# Reshaping an antibody Fv against a HicA family toxin

The target is a bacterial HicA family protein, the toxin of a toxin–antitoxin addiction module. Its binding site is a mostly helical surface, bordered by loops, that mixes hydrophobic and polar side chains. Every structure and outcome described here is a computational prediction, not a measurement.

Target sequence: MARITPIHWRKLLKIFQAEACILVGQTGDHLELKKAGAKRRIVIPKYRDIPVFIIENNLKTAGISRKRYFELQQKV

Starting Fv: VH: EVQLEESGPELVKPGASVKISCKASGYTLTKFPTNWLRQKPGQGLEWIGWVYRSLTIYNEKFKDKATLTADTSSSIVYMHLSSLTSDDNAVYFCTRGREDGGFDYWGEGTLLTVSS VL: DILMTQTPLSLPVSLGDQASISCRSSQSFDEEFDSNYFEWYLQKPGQSPTLLIYKVSNRASGVPDRFSGSGSGTDFTLKISRVEAEDLGVYYCFQQLNLTGTFGAGTKLEVK

Predicted complex (target, then binder):
């Protein structure tokens, strides 16, 4: 049973962009993306190893299922 | 042993700002979010926000009131509260968030009194 | 955005009674992810709150087994099988389904 594990912020960014999330802001420490229908912005900190709770909460915000996340992870 | 030591009580004038500190010991600050809560006299708990390394997340109600920062080298988390009024009279708690959920260690609380 | 509706707001009991406290979330918990936090806290008079239950049903360290948490979806329950004097105080449910959190309004457990 595959578990979501920490990943690099560049890879996470690619995953969200492949799922129609659009980069709308950047500070020195993090990126903000938006997706149509999402109640809040997606926040990607520029960490080498993004912790799982940040990944999972961003997936919930973007409406991306666990299954879809793993499919996207293989493509990027 | 894990401890969170908050700064002492504050008595301030309306319109002032205050900076409440939370010194963490017995663990590595960067591995856990630090949350801030408040409790007005005779009222329930309100969640203010958390800080995890450089990332901060706020309750929308408090985003223009509170600013959270962490000094990881000293293991201290700060909450700056601005434009204080008597509506800000409360006890303010810092807490450690568990990786699998729950606030397992709590500061003793910082009483803030904004005089009229 | 997530509302936590806690009932009852006041719960008078006799010592030794069973007590039951409910919490309803305006958003359903998604068990697909591990970061779906739901907790219960007790605040005794003049004290900081303490963690009783995390992730719906897990007792925190030192919490007696007369406390049990249950629920799924939007409906969650804290039960105390035999109320003792040390259990009196205000109980809060708390959720952190997204990056933000919300407390319920609290339930005061008190002697009749």
């Amino acid at each position: 049973m595959a578990r979501i594990t920490p990943i690099h912020w560049r890879k996470l960014l690619k995953i969200f962009q492949a799922e129609a999330c659009i980069l709308v802001g950047q500070t020195g420490d993090h990126l903000e993306l938006k997706k149509a229908g999402a109640k809040r912005r997606i926040v990607i900190p520029k960490y080498r190893d993004i912790p799982v709770f940040i990944i999972e909460n961003n997936l919930k915000t973007a409406g991306i299922s666990r299954k879809r996340y793993f499919e996207l992870q293989q493509k990027v | 042993e894990v401890q969170l030591e908050e700064s002492g009580p504050e008595l301030v004038k309306p319109g002032a700002s205050v900076k409440i500190s939370c010194k963490a010991s017995g663990y590595t600050l960067t591995k856990f979010p630090t949350n801030w809560l408040r409790q007005k006299p005779g009222q329930g708990l309100e969640w203010i926000g958390w800080v995890y390394r450089s990332l901060t997340i706020y309750n929308e109600k408090f985003k223009d009131k509170a600013t959270l920062t962490a000094d990881t080298s000293s293991s201290i988390v700060y909450m700056h509260l601005s434009s204080l009024t008597s509506d800000d009279n409360a006890v303010y708690f810092c807490t450690r968030g568990r990786e699998d959920g729950g606030f397992d260690y709590w500061g003793e609380g910082t009483l803030l009194t904004v005089s009229s | 955005d997530i509302l936590m509706t806690q009932t009852p707001l006041s719960l008078p009991v006799s010592l030794g009674d069973q007590a039951s406290i409910s919490c309803r979330s305006s958003q359903s918990f998604d068990e697909e992810f591990d970061s779906n936090y739901f907790e219960w806290y007790l605040q005794k008079p003049g004290q900081s709150p303490t963690l009783l239950i995390y992730k719906v049903s897990n007792r925190a360290s030192g919490v007696p087994d007369r406390f049990s948490g249950s629920g799924s979806g939007t409906d969650f329950t804290l039960k105390i099988s035999r109320v003792e004097a040390e259990d009196l105080g205000v109980y809060y449910c708390f959720q952190q389904l997204n990056l933000t959190g919300t407390f319920g309004a609290g339930t005061k457990l008190e002697v009749k």

Numbering runs sequentially along each chain. Antibody residues carry the label VH or VL, and unlabelled residues belong to the target. Initially, CDR-H2 meets Y47, P51, F53 and I54, CDR-L1 lies around E56, K60 and R66, and CDR-L3 reaches N57. The starting Fv is the first lead, and each mutant is built from and compared with the current lead.

## VH P33→G and VL S35→G

This mutant is expected to be a much weaker binder, and no reliable pose emerges. VH P33 only grazes F53, but VL S35 lies against F53 and hydrogen-bonds to E56 and K60. Glycine removes the serine hydroxyl and may loosen both loops.

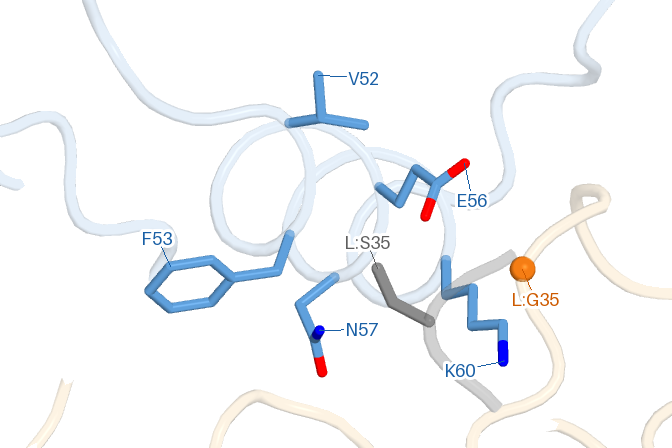
VL S35→G near F53, E56 and K60, with the old side chain in gray, the new in orange and target residues in blue. Each close-up shows one of several predicted models, with close polar atoms joined by dashes; the text goes by what most predictions agree on, which may be fewer bonds.

## VL F33→Y and VL S35→G

These mutations are predicted to destabilize the complex. The phenylalanine rests among I4, E56, L59, K60 and R66, whereas tyrosine shifts toward G63, I64 and S65, perhaps because its hydroxyl suits the original niche poorly. Glycine also gives up the serine's hydrogen bonds, so either mutation could be responsible.

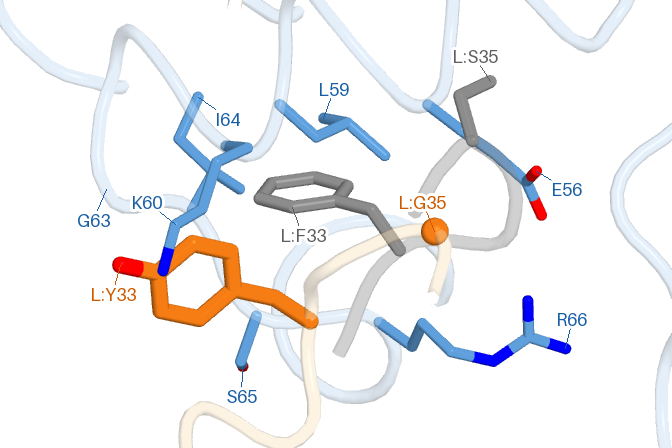
VL F33→Y and VL S35→G near E56, K60 and S65, with the old binder laid onto the new pose.

## VH S54→A and VL T100→S

Predicted binding is essentially unchanged. Alanine loses the serine's hydrogen bond to Y47 and its contact with D29, while VL position 100 hardly reaches the target with either residue. New salt bridges, from VH R53 to D49 and VL D34 to K60, may compensate.

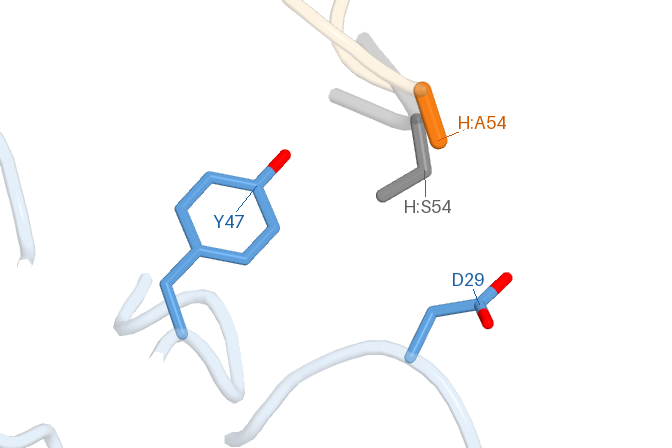
VH S54→A beside D29 and Y47.

## VH Y52→G and VH L55→F

A severe destabilization is predicted, leaving no dependable pose. The ring of VH Y52 spans Y47, P51, F53 and I54, and glycine cannot replace that surface. Phenylalanine may also crowd the spot where VH L55 meets I54.

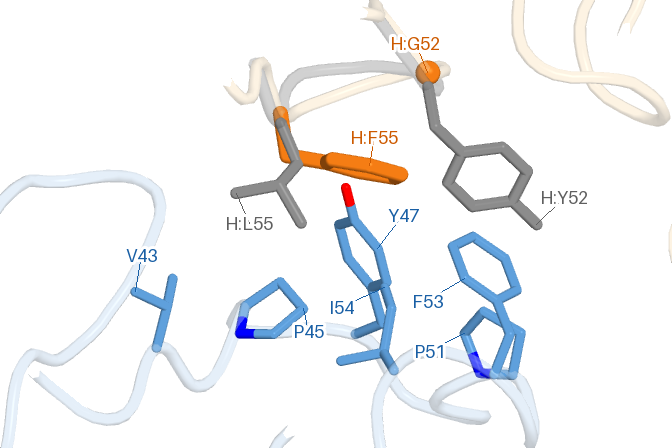
VH Y52→G and VH L55→F near Y47, F53 and I54, with the mutant laid onto the earlier design's pose.

## VL F33→L and VL Y37→H

The expected result is a weaker binder. Leucine keeps most of the phenylalanine's neighbors but no longer reaches I4. Histidine gains a hydrogen bond to E56, where the tyrosine merely brushed F53, but across the interface VH S54 and VH L55 lose their bonds to Y47.

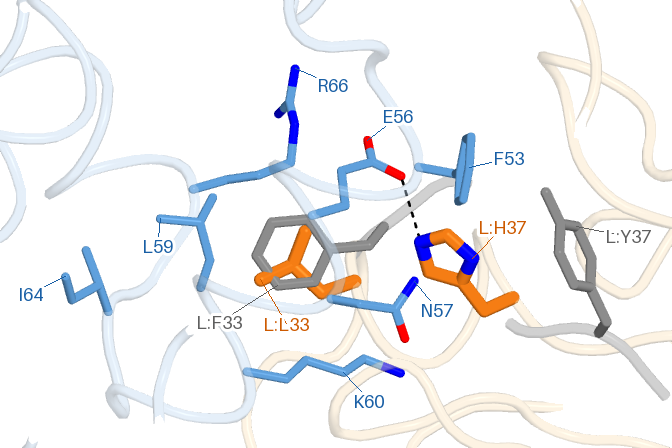
VL F33→L and VL Y37→H near E56, L59, K60 and R66.

## VH P33→I and VH S54→N

Together these mutations are predicted to stabilize the complex. Isoleucine settles against F53, which proline scarcely touched, offering a hydrocarbon surface to an aromatic ring. Asparagine keeps the hydrogen bond to Y47 and adds one to D29. Both plausibly help, and this mutant becomes the current lead.

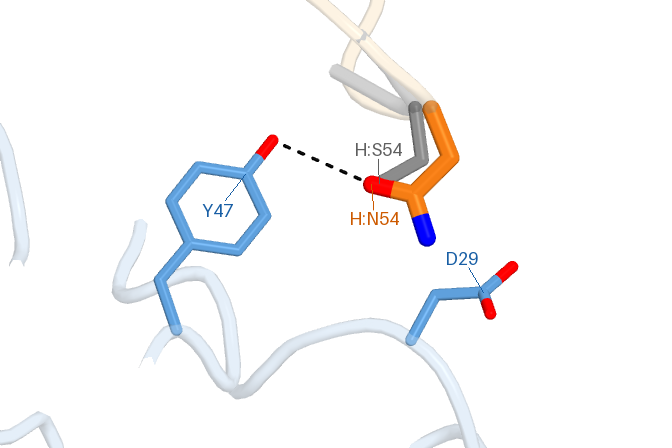
VH S54→N beside D29 and Y47.

## VL Y37→I and VL N98→A

This mutant is expected to bind about as well as the current lead, which is retained. VL Y37 is already peripheral, and isoleucine makes no lasting contact. Alanine loses the asparagine's contact with R40 and hydrogen bond to T61, yet keeps the backbone bond to N57. The lost side-chain interactions appear dispensable.

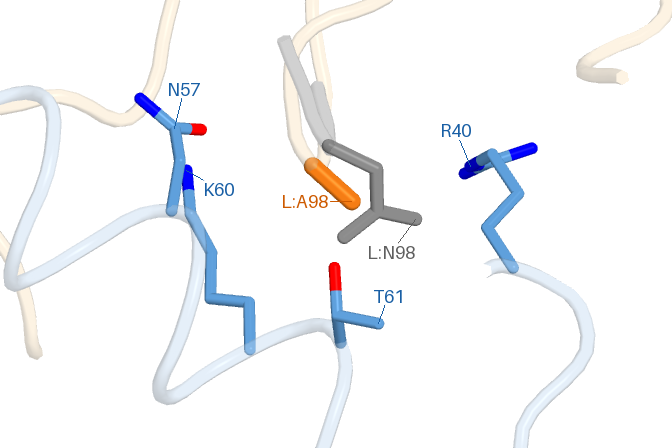
VL N98→A near R40, N57, K60 and T61.

## VH W50→L and VL L99→F

A stronger binder is expected. Leucine at VH position 50 surrenders the tryptophan's contact with F53. However, VL L99 meets only N57, whereas phenylalanine spreads across V43, F53, I54, N57 and N58 while preserving the backbone bond. The ring probably fills an underused, partly hydrophobic surface, possibly helped by the tryptophan's removal. Both mutations pass into the current lead.

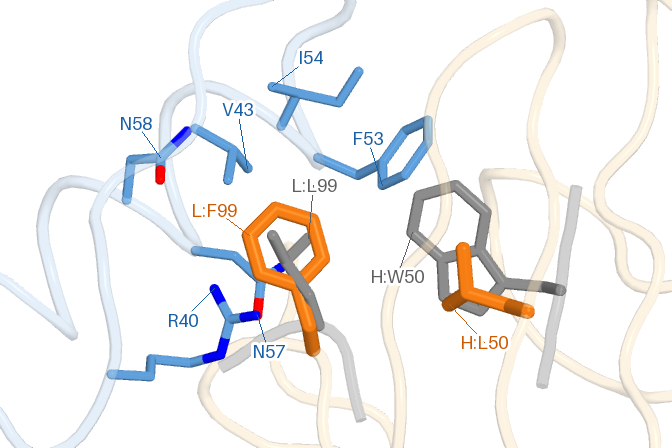
VL L99→F and VH W50→L near V43, F53, I54 and N57.

## VH Y52→V and VH E99→L

The pair is predicted to destabilize the complex. Valine retains the backbone bond to Y47 and the contact with I54, but not the tyrosine's packing against Y47, P51 and F53. Leucine touches P51, where glutamate touched F53. Lost aromatic coverage is a likely cost, although it is not tested alone.

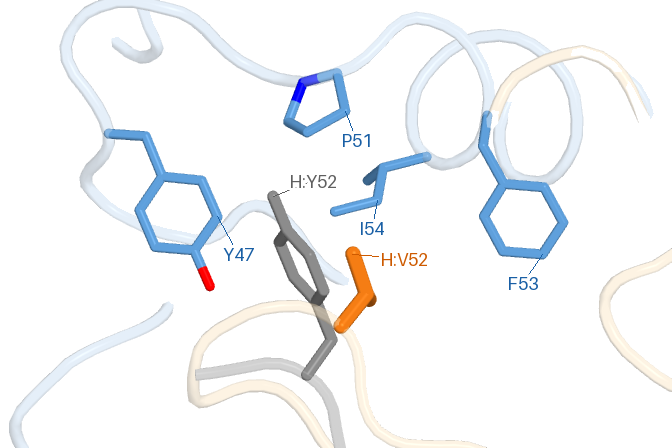
VH Y52→V near Y47, P51, F53 and I54.

## VH N54→R and VL F99→M

This mutant is expected to be a weaker binder. Arginine trades the hydrogen bond to Y47 for a salt bridge with D29. Methionine reaches F53 and N57 but leaves V43, I54 and N58, and loses the backbone bond to N57. The new charge pair apparently cannot repay these losses.

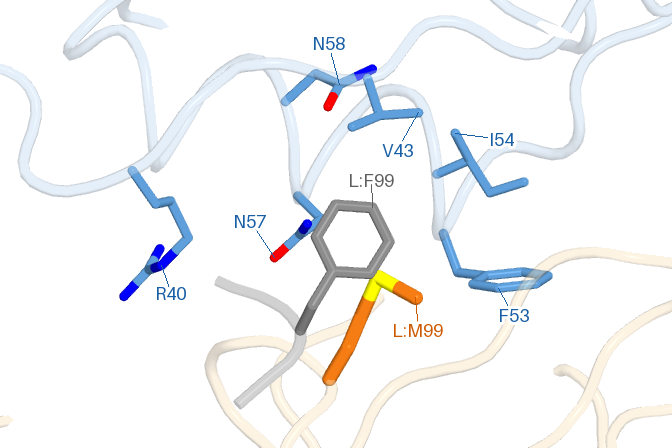
VL F99→M near V43, F53, I54, N57 and N58.

## VH L55→P and VL N36→D

The complex is predicted to be greatly destabilized, with no credible pose. In the current lead, VH L55 covers V43 and I54, and VL N36 hydrogen-bonds to K60. Proline may distort CDR-H2, while aspartate, though complementary to lysine, adds charge to an already acidic loop near E56.

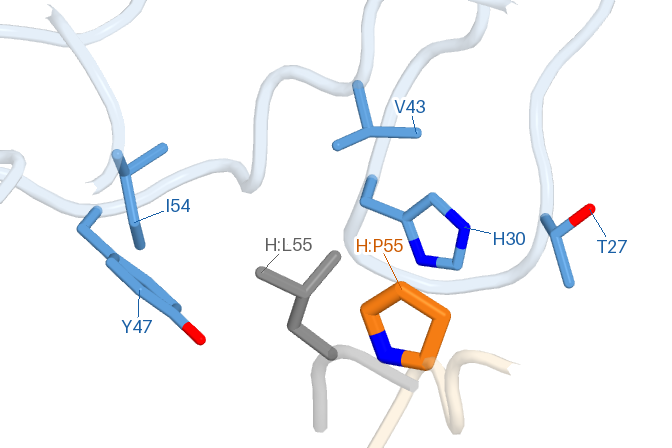
VH L55→P near V43, Y47 and I54, with the mutant laid onto the earlier design's pose.

## VH I33→V and VH I57→S

These smaller side chains are expected to give a weaker binder. Valine still meets F53, and serine, like the isoleucine it replaces, only skims R40. The cost may be indirect, since VH E99 leaves F53 and VL F99 loses V43 and N58.

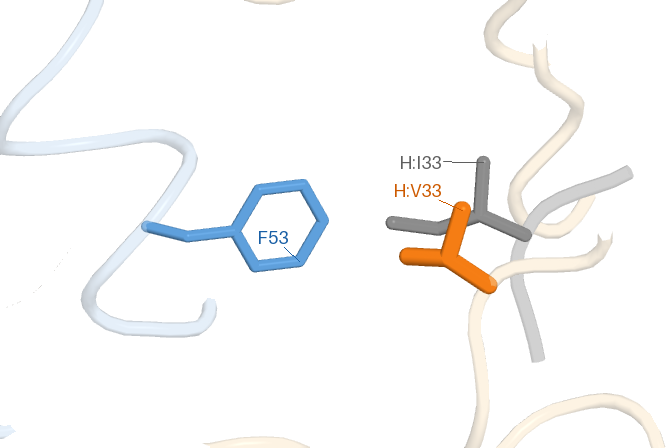
VH I33→V beside F53.

## VH N54→L and VL N98→L

Destabilization is predicted for this mutant. Leucine at VH position 54 touches D29 but cannot reproduce the side-chain hydrogen bond to Y47, and it puts a nonpolar group beside a carboxylate. At VL position 98, leucine keeps the backbone bond to N57 and the contact with K60, making the VH mutation the likelier cause.

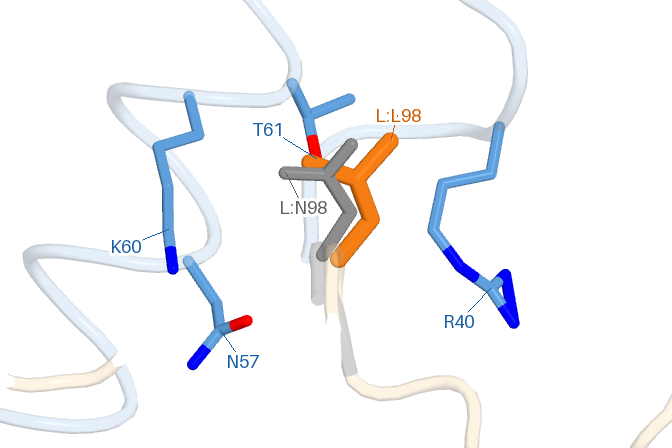
VL N98→L near R40, N57, K60 and T61.

## VL L97→H and VL N98→L

This combination is predicted to stabilize the complex, and it becomes the current lead. Leucine at VL position 98 now lies against T61 as well as K60, plausibly using their hydrocarbon portions, and VL F99 extends to R40. Histidine, like the leucine before it, only grazes N57 and K60, so contacts do not reveal its role. The previous mutant shares VL N98→L, so the different outcome points to keeping VH N54, adding VL H97, or both.

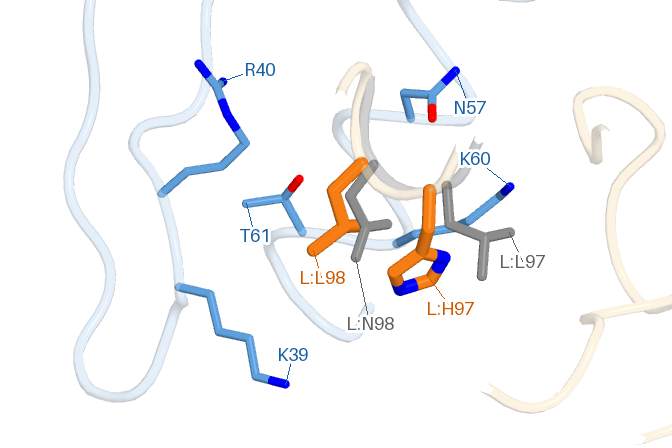
VL L97→H and VL N98→L near R40, N57, K60 and T61.

## VL L98→I and VL F99→L

A far weaker binder is expected. Isoleucine shifts from T61 toward E56 and loses the backbone bond to N57. Leucine at VL position 99 loses its backbone bond too, and covers only F53 and N57. Branching near the backbone and removal of the ring may together unseat CDR-L3.

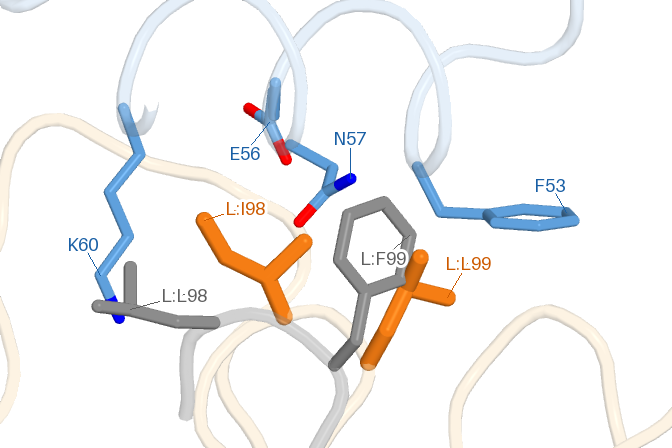
VL L98→I and VL F99→L near F53, E56, N57 and K60, with the old binder laid onto the new pose.

## The final design

The best design overall carries VH P33→I, VH W50→L, VH S54→N, VL L97→H, VL N98→L and VL L99→F. It is expected to be a much stronger binder than the starting Fv, and its interface is modelled with confidence.

Final Fv: VH: EVQLEESGPELVKPGASVKISCKASGYTLTKFITNWLRQKPGQGLEWIGLVYRNLTIYNEKFKDKATLTADTSSSIVYMHLSSLTSDDNAVYFCTRGREDGGFDYWGEGTLLTVSS VL: DILMTQTPLSLPVSLGDQASISCRSSQSFDEEFDSNYFEWYLQKPGQSPTLLIYKVSNRASGVPDRFSGSGSGTDFTLKISRVEAEDLGVYYCFQQHLFTGTFGAGTKLEVK

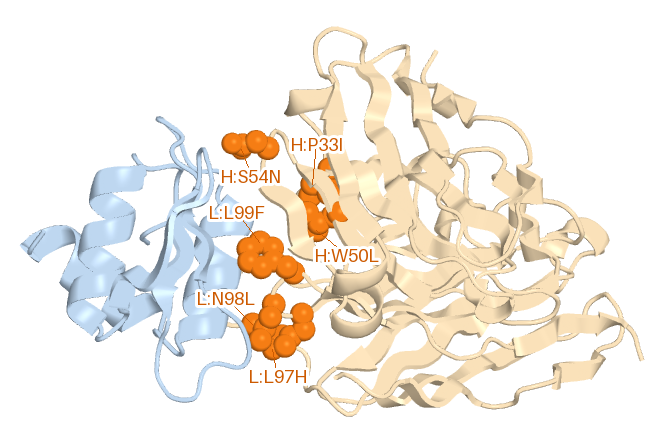
The final complex, with the target in pale blue, the binder in pale orange and side chains that differ from the start as orange spheres.

## What the target wants

Because the mutations come in pairs, preferences at single positions are inferences. The predictions favor broad aromatic coverage: VH Y52 across Y47, P51, F53 and I54, VL F99 across V43, F53, I54 and N57, and VL F33 beside I4, L59 and R66. Aliphatic side chains complete the packing, with VH I33 on F53, VH L55 on V43 and I54, and VL L98 on K60 and T61.

They also favor modestly sized, neutral polar residues: VH N54 toward D29 and Y47, VL S35 toward E56, and VL N36 toward K60. CDR-L3 is best kept in a shape that preserves its backbone bonds to N57.

The predictions argue against shrinking the three key aromatics, putting glycine or proline into the contact loops, or trading broad packing for a salt bridge.